The target was a plasmid stabilization protein from Candidatus Yanofskybacteria. The site, approached here by an antibody Fv, took in a strand near the N-terminus, neighboring strands and adjoining helices.

Target sequence: MNWSVIITEKAKKSLRRIPRSDYNIISNIIDKLKLNPFLSSVQKLKADTDTWRLRTGNYRIFLKLFPNEKVVFVLNVKRRTATTY

Starting Fv: VH: QVQLVQSGAEVKKPGASVKVSCRASGYTSTNYFVSWVRQAPGQGLEWMGWIFIPRGVKDYSQKLQGRVTMTTDTSTNTVYMELRTLQSDDTAVYYCARGRFIVGSIYFDNGMDVWGQGTTVTVSS VL: DVVMTQSPLSLPVTLGQPASISCRSSQSLVDFDGIDYLNWFQQGPGQSPRRLIYKVSNRSSGVPDRFSGSGSGTDFTLKISRVEAEDVGVYYCMQSSFGPPTFGGGTKVEIK

The two are predicted to dock like this:
């Protein structure tokens, strides 16, 4: 049974700003989350047991997981910041 | 069949608060969120916010931010909407409406496919 | 906020005749997944709203096939092929592509 992936308005706003070429990377990750949100690149955030971070390319994707309901929320998508660039 | 049953009508004075309940009855899956929508007399529909039933994810309209709080009680399948610092223009019928996620789909239409009967809140001095 | 504009505001119709309601958005509703999240609701006199159509053209369960939706981008239409007495009420479009969700101003359908 596949997981439901829900993208919050905050995350949608971020997704609208990314280059089209990077959209395929994010779309592929969303497809993988539907099958299994516990990907090897997913790390739990220490401050919240329900909140996770996924790294892919130049992006960090913040998730909230509800395993019993098989629901994952994409809370935010952030591009990695380089202070020297 | 799933029904959303709301608490009864309320009459309030300006400055007071109101807390409206919305209880799911009948057999339901747990993949719901509840939206709140209000309708002033003779007016259209205004979205107030939504809350995911299990907990932890919600969003409020910017107009009502700071005055509205939505909470859940999963043991009773009940959602609460509290609106504080009431004014006369908060007089309206308040509806809860259920949205569904389609399991296993990238599709996340949060429509409002089941509506409560409405709760009339009258704010008068 | 996305402004949804409906026309007409009032629509007197004859039983058995077609009816058409227009909804226009202030910006394209095509979301990042290529889908227009445009919904239609009906509110009968003294009743709660009922969802008729989601994602432009998909009928909700139990909605008769005389109701159809069409459109894309900024222009959307709800059609009733043959109006029945139970179709009276106020019809609303709503977009959920962009936060916050926003409703049109409504179209009152009355039997002549």
């Amino acid at each position: 049974m596949n997981w439901s992936v829900i993208i919050t308005e905050k995350a949608k706003k971020s997704l609208r700003r990314i280059p089209r070429s990077d959209y395929n990377i994010i779309s592929n990750i969303i497809d993988k989350l539907k099958l299994n949100p516990f990907l090897s690149s997913v790390q739990k955030l220490k401050a919240d047991t329900d909140t996770w971070r996924l790294r892919t390319g130049n992006y960090r994707i913040f998730l909230k997981l509800f395993p019993n309901e098989k629901v994952v929320f994409v809370l935010n998508v952030k591009r990695r910041t380089a202070t020297t660039y | 069949q799933v029904q959303l049953v709301q608490s009864g009508a309320e009459v309030k004075k300006p400055g007071a608060s109101v807390k409206v309940s919305c209880r799911a009855s009948g057999y339901t899956s747990t993949n719901y969120f509840v939206s709140w929508v209000r309708q002033a007399p003779g007016q259209g529909l205004e979205w107030m916010g939504w809350i995911f039933i299990p907990r932890g994810v919600k969003d409020y309209s910017q107009k009502l931010q700071g005055r509205v709080t939505m909470t859940t009680d999963t043991s009773t399948n009940t959602v609460y909407m509290e609106l504080r610092t009431l004014q006369s223009d908060d007089t309206a019928v308040y509806y809860c409406a259920r949205g569904r996620f389609i399991v296993g789909s990238i599709y996340f239409d949060n429509g409002m496919d089941v509506w409560g009967q409405g709760t009339t809140v009258t704010v008068s001095s | 906020d996305v402004v949804m504009t409906q026309s007409p505001l009032s629509l007197p119709v004859t039983l058995g005749q077609p009816a058409s309601i227009s909804c226009r958005s202030s910006q394209s509703l095509v979301d990042f997944d290529g889908i227009d999240y445009l919904n239609w609701f009906q509110q009968g006199p003294g009743q709660s709203p009922r969802r008729l159509i989601y994602k432009v053209s998909n009928r909700s369960s139990g909605v008769p096939d005389r109701f159809s939706g069409s459109g894309s981008g900024t222009d959307f239409t709800l059609k009733i092929s043959r109006v029945e007495a139970e179709d009276v009420g106020v019809y609303y479009c709503m977009q959920s592509s962009f936060g916050p969700p926003t409703f049109g101003g409504g179209t009152k359908v009355e039997i002549k």

All structures and outcomes described here came from a model's predictions, and none from an experiment. Numbering runs sequentially along each chain, without an antibody scheme.

At the start, heavy-chain Phe52 rested on target Phe66, Val71 and Phe73, while light-chain Asp31 formed salt bridges with target Lys12 and Arg16. Each variant was built from, and compared with, the best design so far, called the template.

The first variant changed heavy-chain serine 105 to glutamate and isoleucine 106 to valine, and was a better predicted binder. Ser105 had only grazed the target, whereas Glu105 made a backbone-to-backbone hydrogen bond with target Val5. Val106 kept the contacts with target Ile30 and Lys34 and added Val5. The pose shifted too, bringing heavy-chain Trp47 and Trp50 against the target and breaking both light-chain Asp31 salt bridges. Closer strand pairing may have outweighed that loss. This became the template.

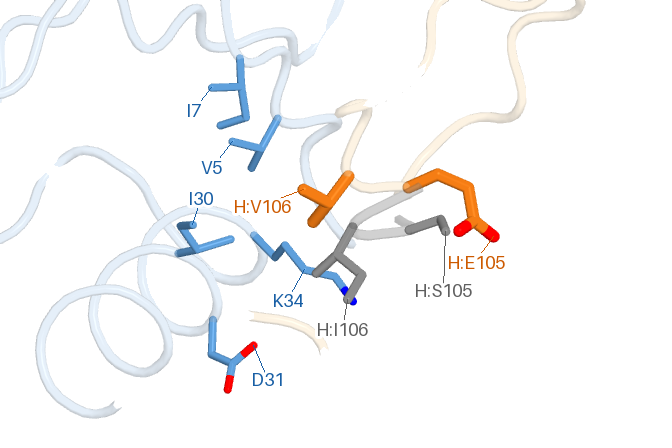
Heavy-chain serine 105 to glutamate and isoleucine 106 to valine, with old side chains gray, new ones orange, and target residues including Val5, Ile30 and Lys34 blue. Only one of the repeated predictions is pictured each time, with dashes for its possible hydrogen bonds; the text follows the consensus of the predictions, so the two can differ.

Swapping heavy-chain phenylalanine 33 to leucine and valine 103 to serine, with light-chain glycine 99 to leucine, was computed to be strongly unfavorable. The model found no reliable placement for it. Phe33 had touched target Ile6, and Gly99 had lain near target Glu9 and Lys12, where a leucine may not have had room.

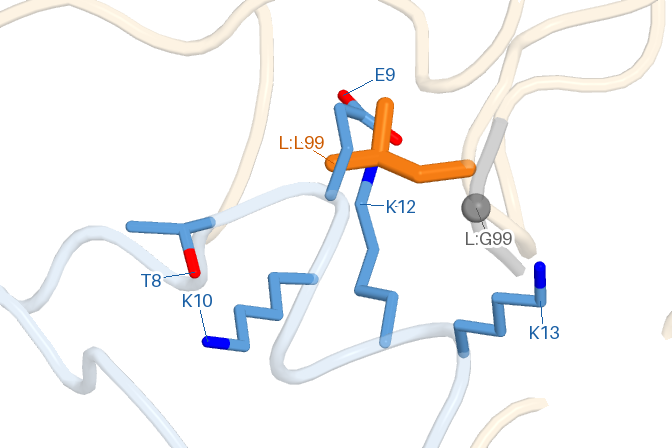
Light-chain glycine 99 to leucine, overlaid on the template's pose near target Glu9, Lys12 and Lys13.

Heavy-chain phenylalanine 52 to alanine, plus light-chain serine 96 to arginine and phenylalanine 98 to leucine, was expected to hurt. Ala52 still reached target Phe73 but lost Ile6, while Leu98 stayed on target Arg16. Arg96 kept its backbone bond to target Lys12 but put another positive charge beside it. Thinner packing and repulsion were both plausible costs.

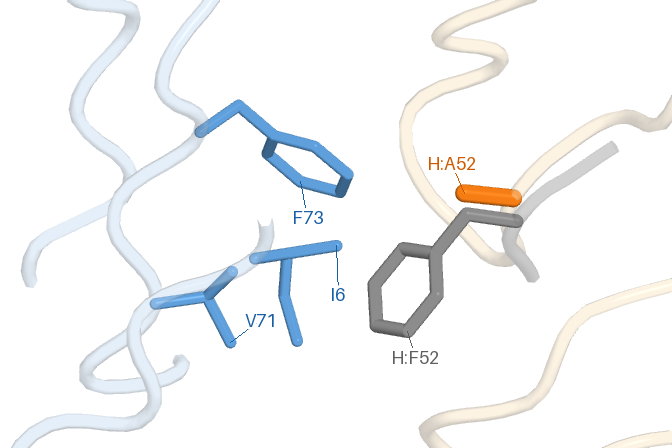
Heavy-chain phenylalanine 52 to alanine, with target Ile6, Val71 and Phe73.

With heavy-chain arginine 55 to tryptophan and phenylalanine 101 to threonine, and light-chain serine 28 to glutamine, the Fv was far less likely to bind, by the model. Its pose was uncertain. Arg55 had formed a salt bridge with target Glu69, which tryptophan cannot do, and threonine probably covered less of target Ser4, Ile6 and Val71 than Phe101 had.

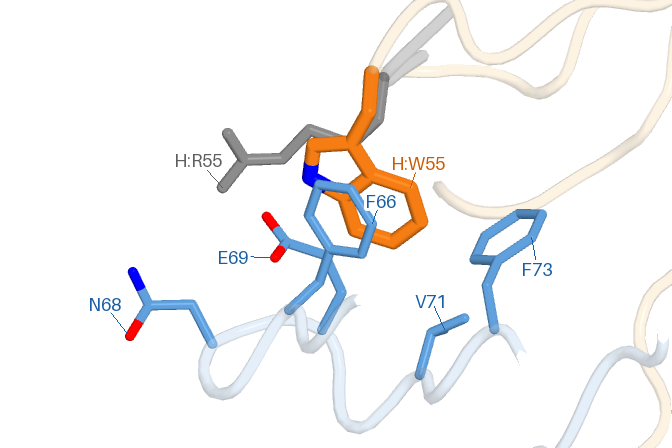
Heavy-chain arginine 55 to tryptophan, with target Phe66 and Glu69.

Changing heavy-chain phenylalanine 33 to tyrosine and glycine 104 to valine was predicted to diminish binding sharply, and left no trustworthy pose. The Gly104 backbone had hydrogen-bonded to target Ser4. Glycine allows turns that branched valine resists, so the loop may have been distorted, although the added hydroxyl near target Ile6 could also have mattered.

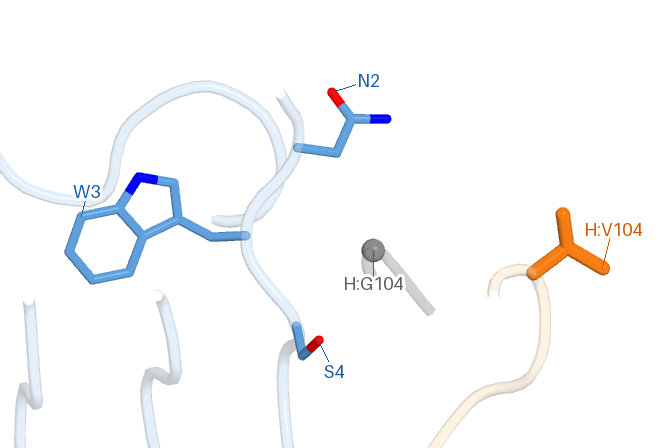
Heavy-chain glycine 104 to valine, overlaid on the template's pose near target Asn2, Trp3 and Ser4.

Heavy-chain valine 34 to isoleucine with light-chain phenylalanine 98 to histidine was computed to be favorable. Position 34 had no consistent target contact before or after, and His98 lay against target Arg16 as phenylalanine had. The contacts did not explain the gain. Both swaps were carried forward.

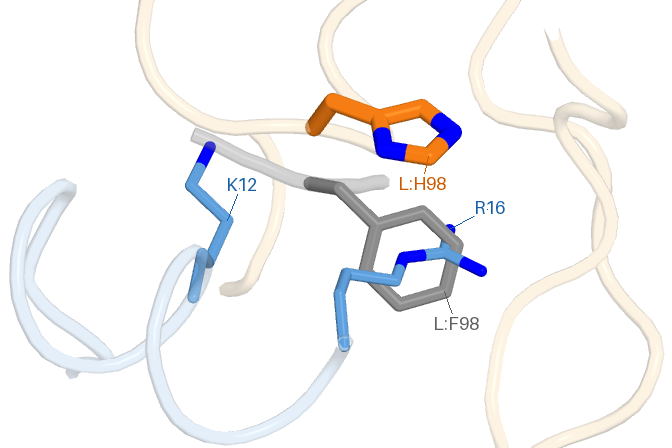
Light-chain phenylalanine 98 to histidine, with target Lys12 and Arg16.

Swapping heavy-chain phenylalanine 101 to leucine and isoleucine 102 to arginine gave a much poorer predicted binder. Leu101 traded target Val71 for Ile6, and the Arg102 backbone bonded to target Ser4. Polar contacts with target Glu69 and Lys12 appeared elsewhere, but heavy-chain Trp50 lost its packing on target Thr8 and its bond to Glu9, and heavy-chain Val106 left target Val5. The new bonds apparently did not compensate.

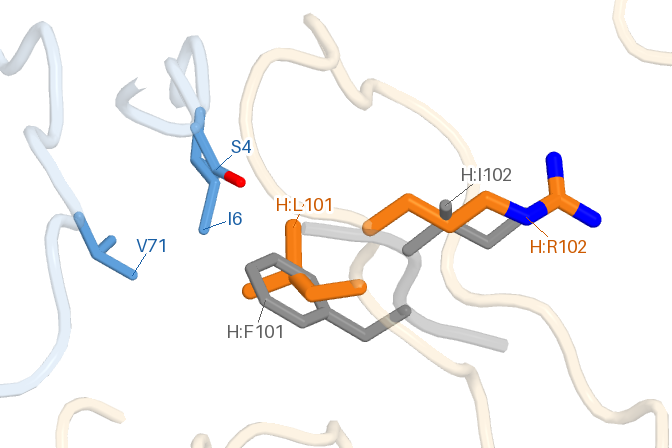
Heavy-chain phenylalanine 101 to leucine and isoleucine 102 to arginine, with target Ser4, Ile6 and Val71.

Heavy-chain arginine 55 to tyrosine and glutamate 105 to aspartate, alongside light-chain serine 96 to threonine, were expected to hurt badly. The model could not settle on a complex. Again the positive partner for target Glu69 was gone, though the other swaps might have disturbed backbone bonds to target Val5 and Lys12.

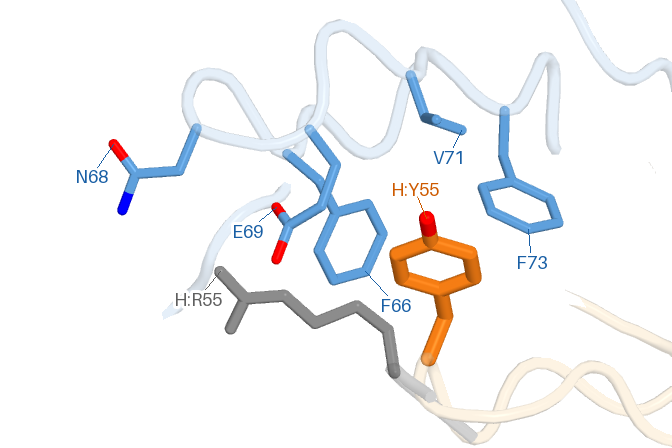
Heavy-chain arginine 55 to tyrosine, with target Phe66 and Glu69.

A variant with heavy-chain valine 103 to leucine and tyrosine 107 to arginine was less likely to bind, by the model. Position 103 still touched target Met1, and Arg107 preserved the backbone pairing with target Val5 and Ile7 and the contact with Ile6. The cost may have been indirect: heavy-chain Phe52 slipped off target Ile6, and heavy-chain Asp59 came close to the like charge of target Glu9.

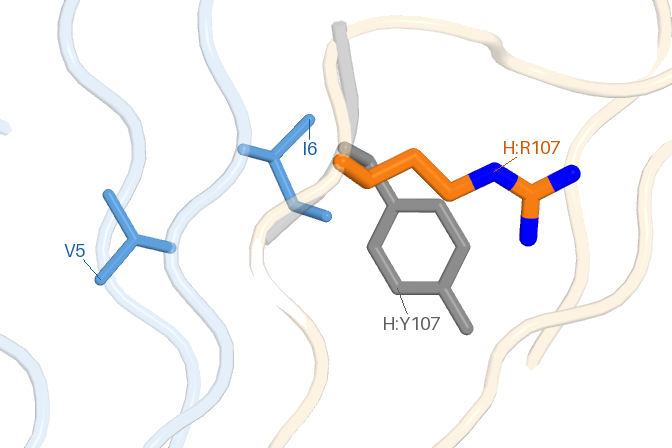
Heavy-chain tyrosine 107 to arginine, with target Val5 and Ile6.

Heavy-chain aspartate 59 to glutamine with light-chain histidine 98 to aspartate was computed to be unfavorable. Gln59 kept the bond to the backbone of target Glu9, but its packing moved from Glu9 to Thr8, which heavy-chain Trp50 no longer touched. Asp98 lay against target Arg16 without forming a salt bridge, so the seemingly complementary charge may have offered little in exchange for a ring.

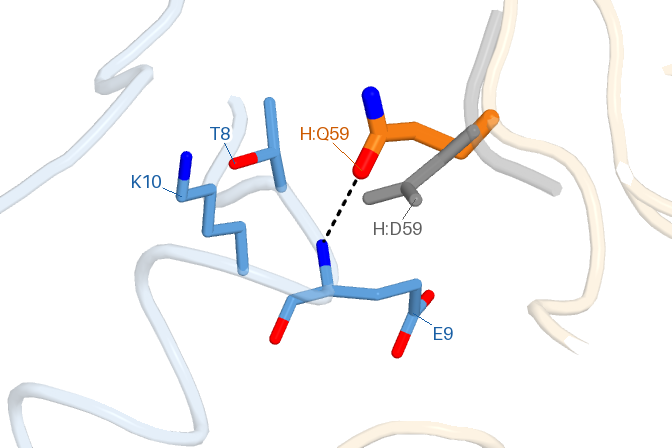
Heavy-chain aspartate 59 to glutamine, with target Thr8, Glu9 and Lys10.

Changing heavy-chain asparagine 31 to lysine and phenylalanine 33 to arginine was predicted to diminish binding greatly. No dependable pose emerged. Asn31 had only brushed target Glu69, while Phe33 had covered target Ile6, a hydrophobic side chain probably ill suited to a charged neighbor.

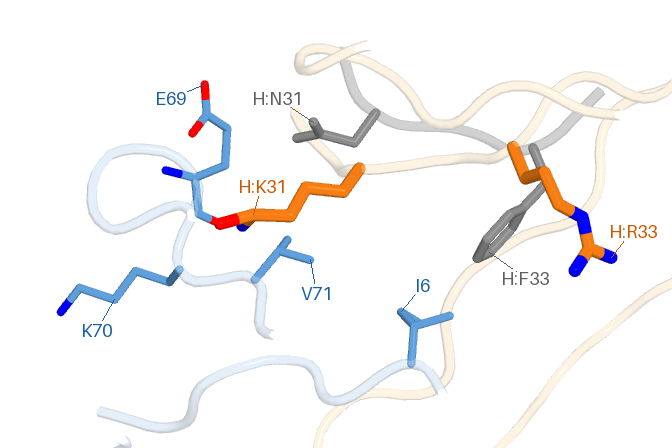
Heavy-chain asparagine 31 to lysine and phenylalanine 33 to arginine, with target Ile6 and Glu69.

Heavy-chain valine 106 to tyrosine and tyrosine 107 to isoleucine made a far poorer predicted binder, which the model could not place reliably. Val106 had nestled among target Val5, Ile30 and Lys34. A tyrosine may have overfilled that space and pulled apart the backbone pairing at position 107.

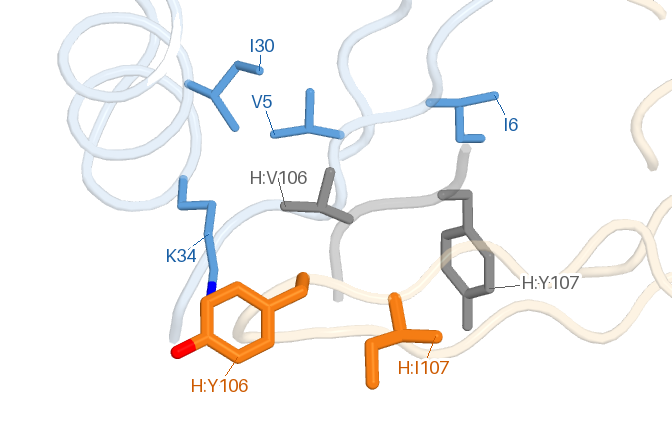
Heavy-chain valine 106 to tyrosine and tyrosine 107 to isoleucine, overlaid on the template's pose near target Val5, Ile6, Ile30 and Lys34.

Three heavy-chain swaps, aspartate 59 to tyrosine, glycine 104 to tyrosine and phenylalanine 108 to aspartate, were computed to be highly unfavorable. With no credible pose, only the old contacts offered clues. Asp59 had bonded to target Glu9, Gly104 again gave way to something bulky, and a charge replaced the ring that had lain on target Ile7 and Lys12.

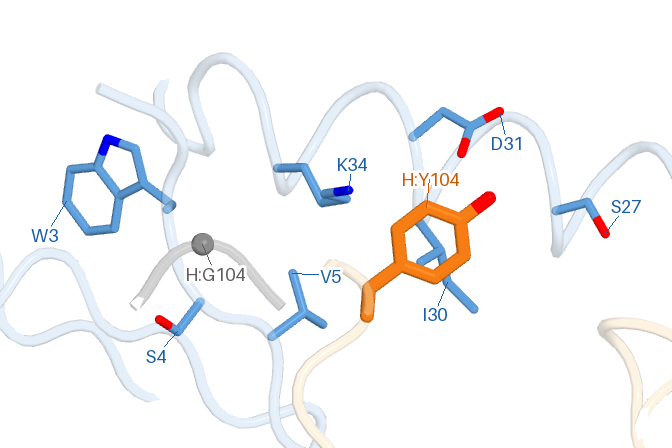
Heavy-chain glycine 104 to tyrosine, overlaid on the template's pose near target Trp3, Ser4 and Val5.

Heavy-chain tyrosine 107 to histidine, with light-chain aspartate 31 to valine and serine 96 to glycine, was predicted to boost binding. His107 retained the pairing with target Val5 and Ile7 and the contact with Ile6, and Gly96 kept the backbone bond to target Lys12. Asp31 had by then regained its salt bridge to target Arg16, which Val31 gave up, only skimming target Tyr23. Neighboring light-chain Phe32 newly reached target Ile30, a possible source of the gain. This variant became the template.

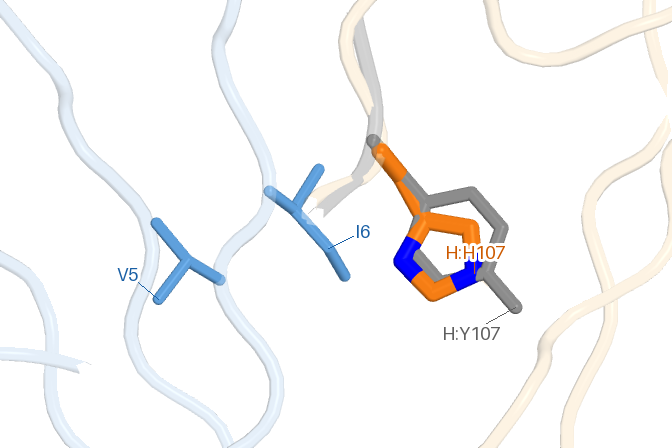
Heavy-chain tyrosine 107 to histidine, with target Val5 and Ile6.

Swapping heavy-chain valine 57 to phenylalanine and phenylalanine 108 to valine, with light-chain histidine 98 back to phenylalanine, was expected to help. Val57 had touched target Phe66 and Phe73, whereas the larger ring spanned Thr8, Lys64, Phe73 and Leu75. Val108 lost its packing but kept the backbone bond to target Lys12, and heavy-chain Val106 picked up target Ile7. Phe98 added target Leu15 to Arg16. Broader hydrophobic coverage was a likely explanation, and all three swaps were kept.

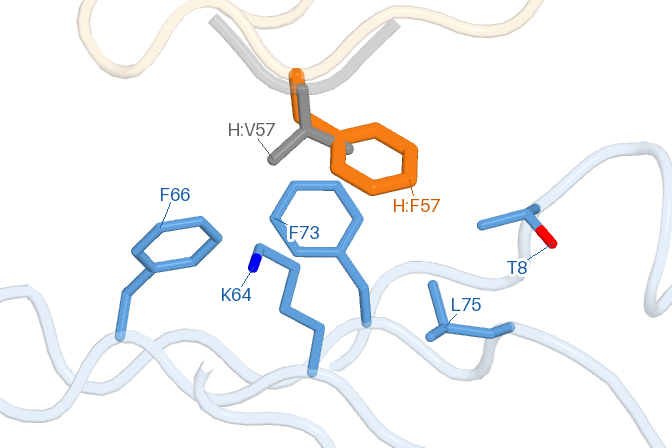
Heavy-chain valine 57 to phenylalanine, with target Thr8, Lys64, Phe73 and Leu75.

Heavy-chain phenylalanine 52 to leucine and arginine 55 to lysine left predicted binding about unchanged. Lys55 preserved both the contact with target Phe66 and the salt bridge to Glu69, suggesting that either positive residue could serve. Leu52 lost target Ile6 and heavy-chain Trp50 lost target Phe73, with no evident net cost. The template stayed as it was.

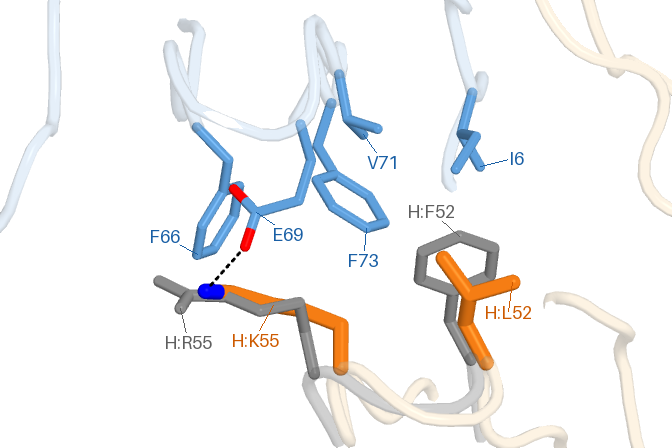
Heavy-chain phenylalanine 52 to leucine and arginine 55 to lysine, with target Ile6, Phe66, Glu69 and Phe73.

The best design overall was the variant that introduced heavy-chain Phe57, a far better predicted binder than the start, with a confidently modelled interface. It carried heavy-chain Ile34, Phe57, Glu105, Val106, His107 and Val108, and light-chain Val31 and Gly96.

Final Fv: VH: QVQLVQSGAEVKKPGASVKVSCRASGYTSTNYFISWVRQAPGQGLEWMGWIFIPRGFKDYSQKLQGRVTMTTDTSTNTVYMELRTLQSDDTAVYYCARGRFIVGEVHVDNGMDVWGQGTTVTVSS VL: DVVMTQSPLSLPVTLGQPASISCRSSQSLVVFDGIDYLNWFQQGPGQSPRRLIYKVSNRSSGVPDRFSGSGSGTDFTLKISRVEAEDVGVYYCMQGSFGPPTFGGGTKVEIK

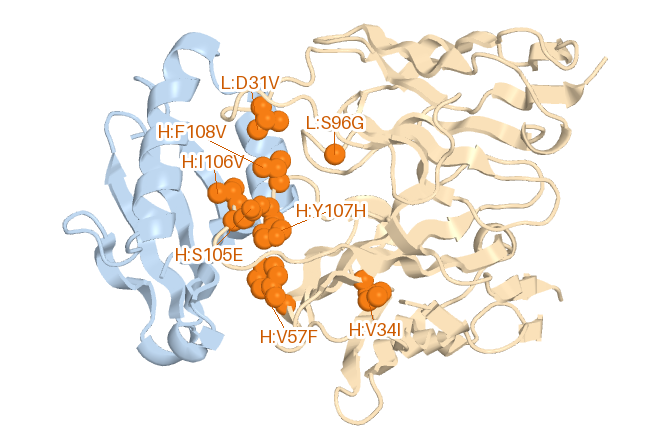
The whole final complex, with the target pale blue, the binder pale orange and side chains that differ from the start as orange spheres.

Against this target, the predictions favored a heavy-chain loop paired backbone to backbone with target Val5 and Ile7. That loop fared best with glycine at 104, a compact hydrophobic residue at 106 and a ring at 107. Around it, they favored heavy-chain phenylalanines at 33 and 101 over target Ile6, a sizable hydrophobic residue at 52 and an aromatic at 57 over target Phe73, a positive charge at 55 for target Glu69, and Trp50 and Asp59 beside target Glu9. Light-chain Phe32 and Phe98 covered the helical face around target Leu15, with a small residue at light-chain 96 offering its backbone to target Lys12.

The predictions disfavored variants that added bulk at heavy-chain 104 or 106 or light-chain 99, put charge on target Ile6, set arginine beside target Lys12, or removed the partner of target Glu69. Because every variant combined swaps, each of these single-position preferences remained an inference.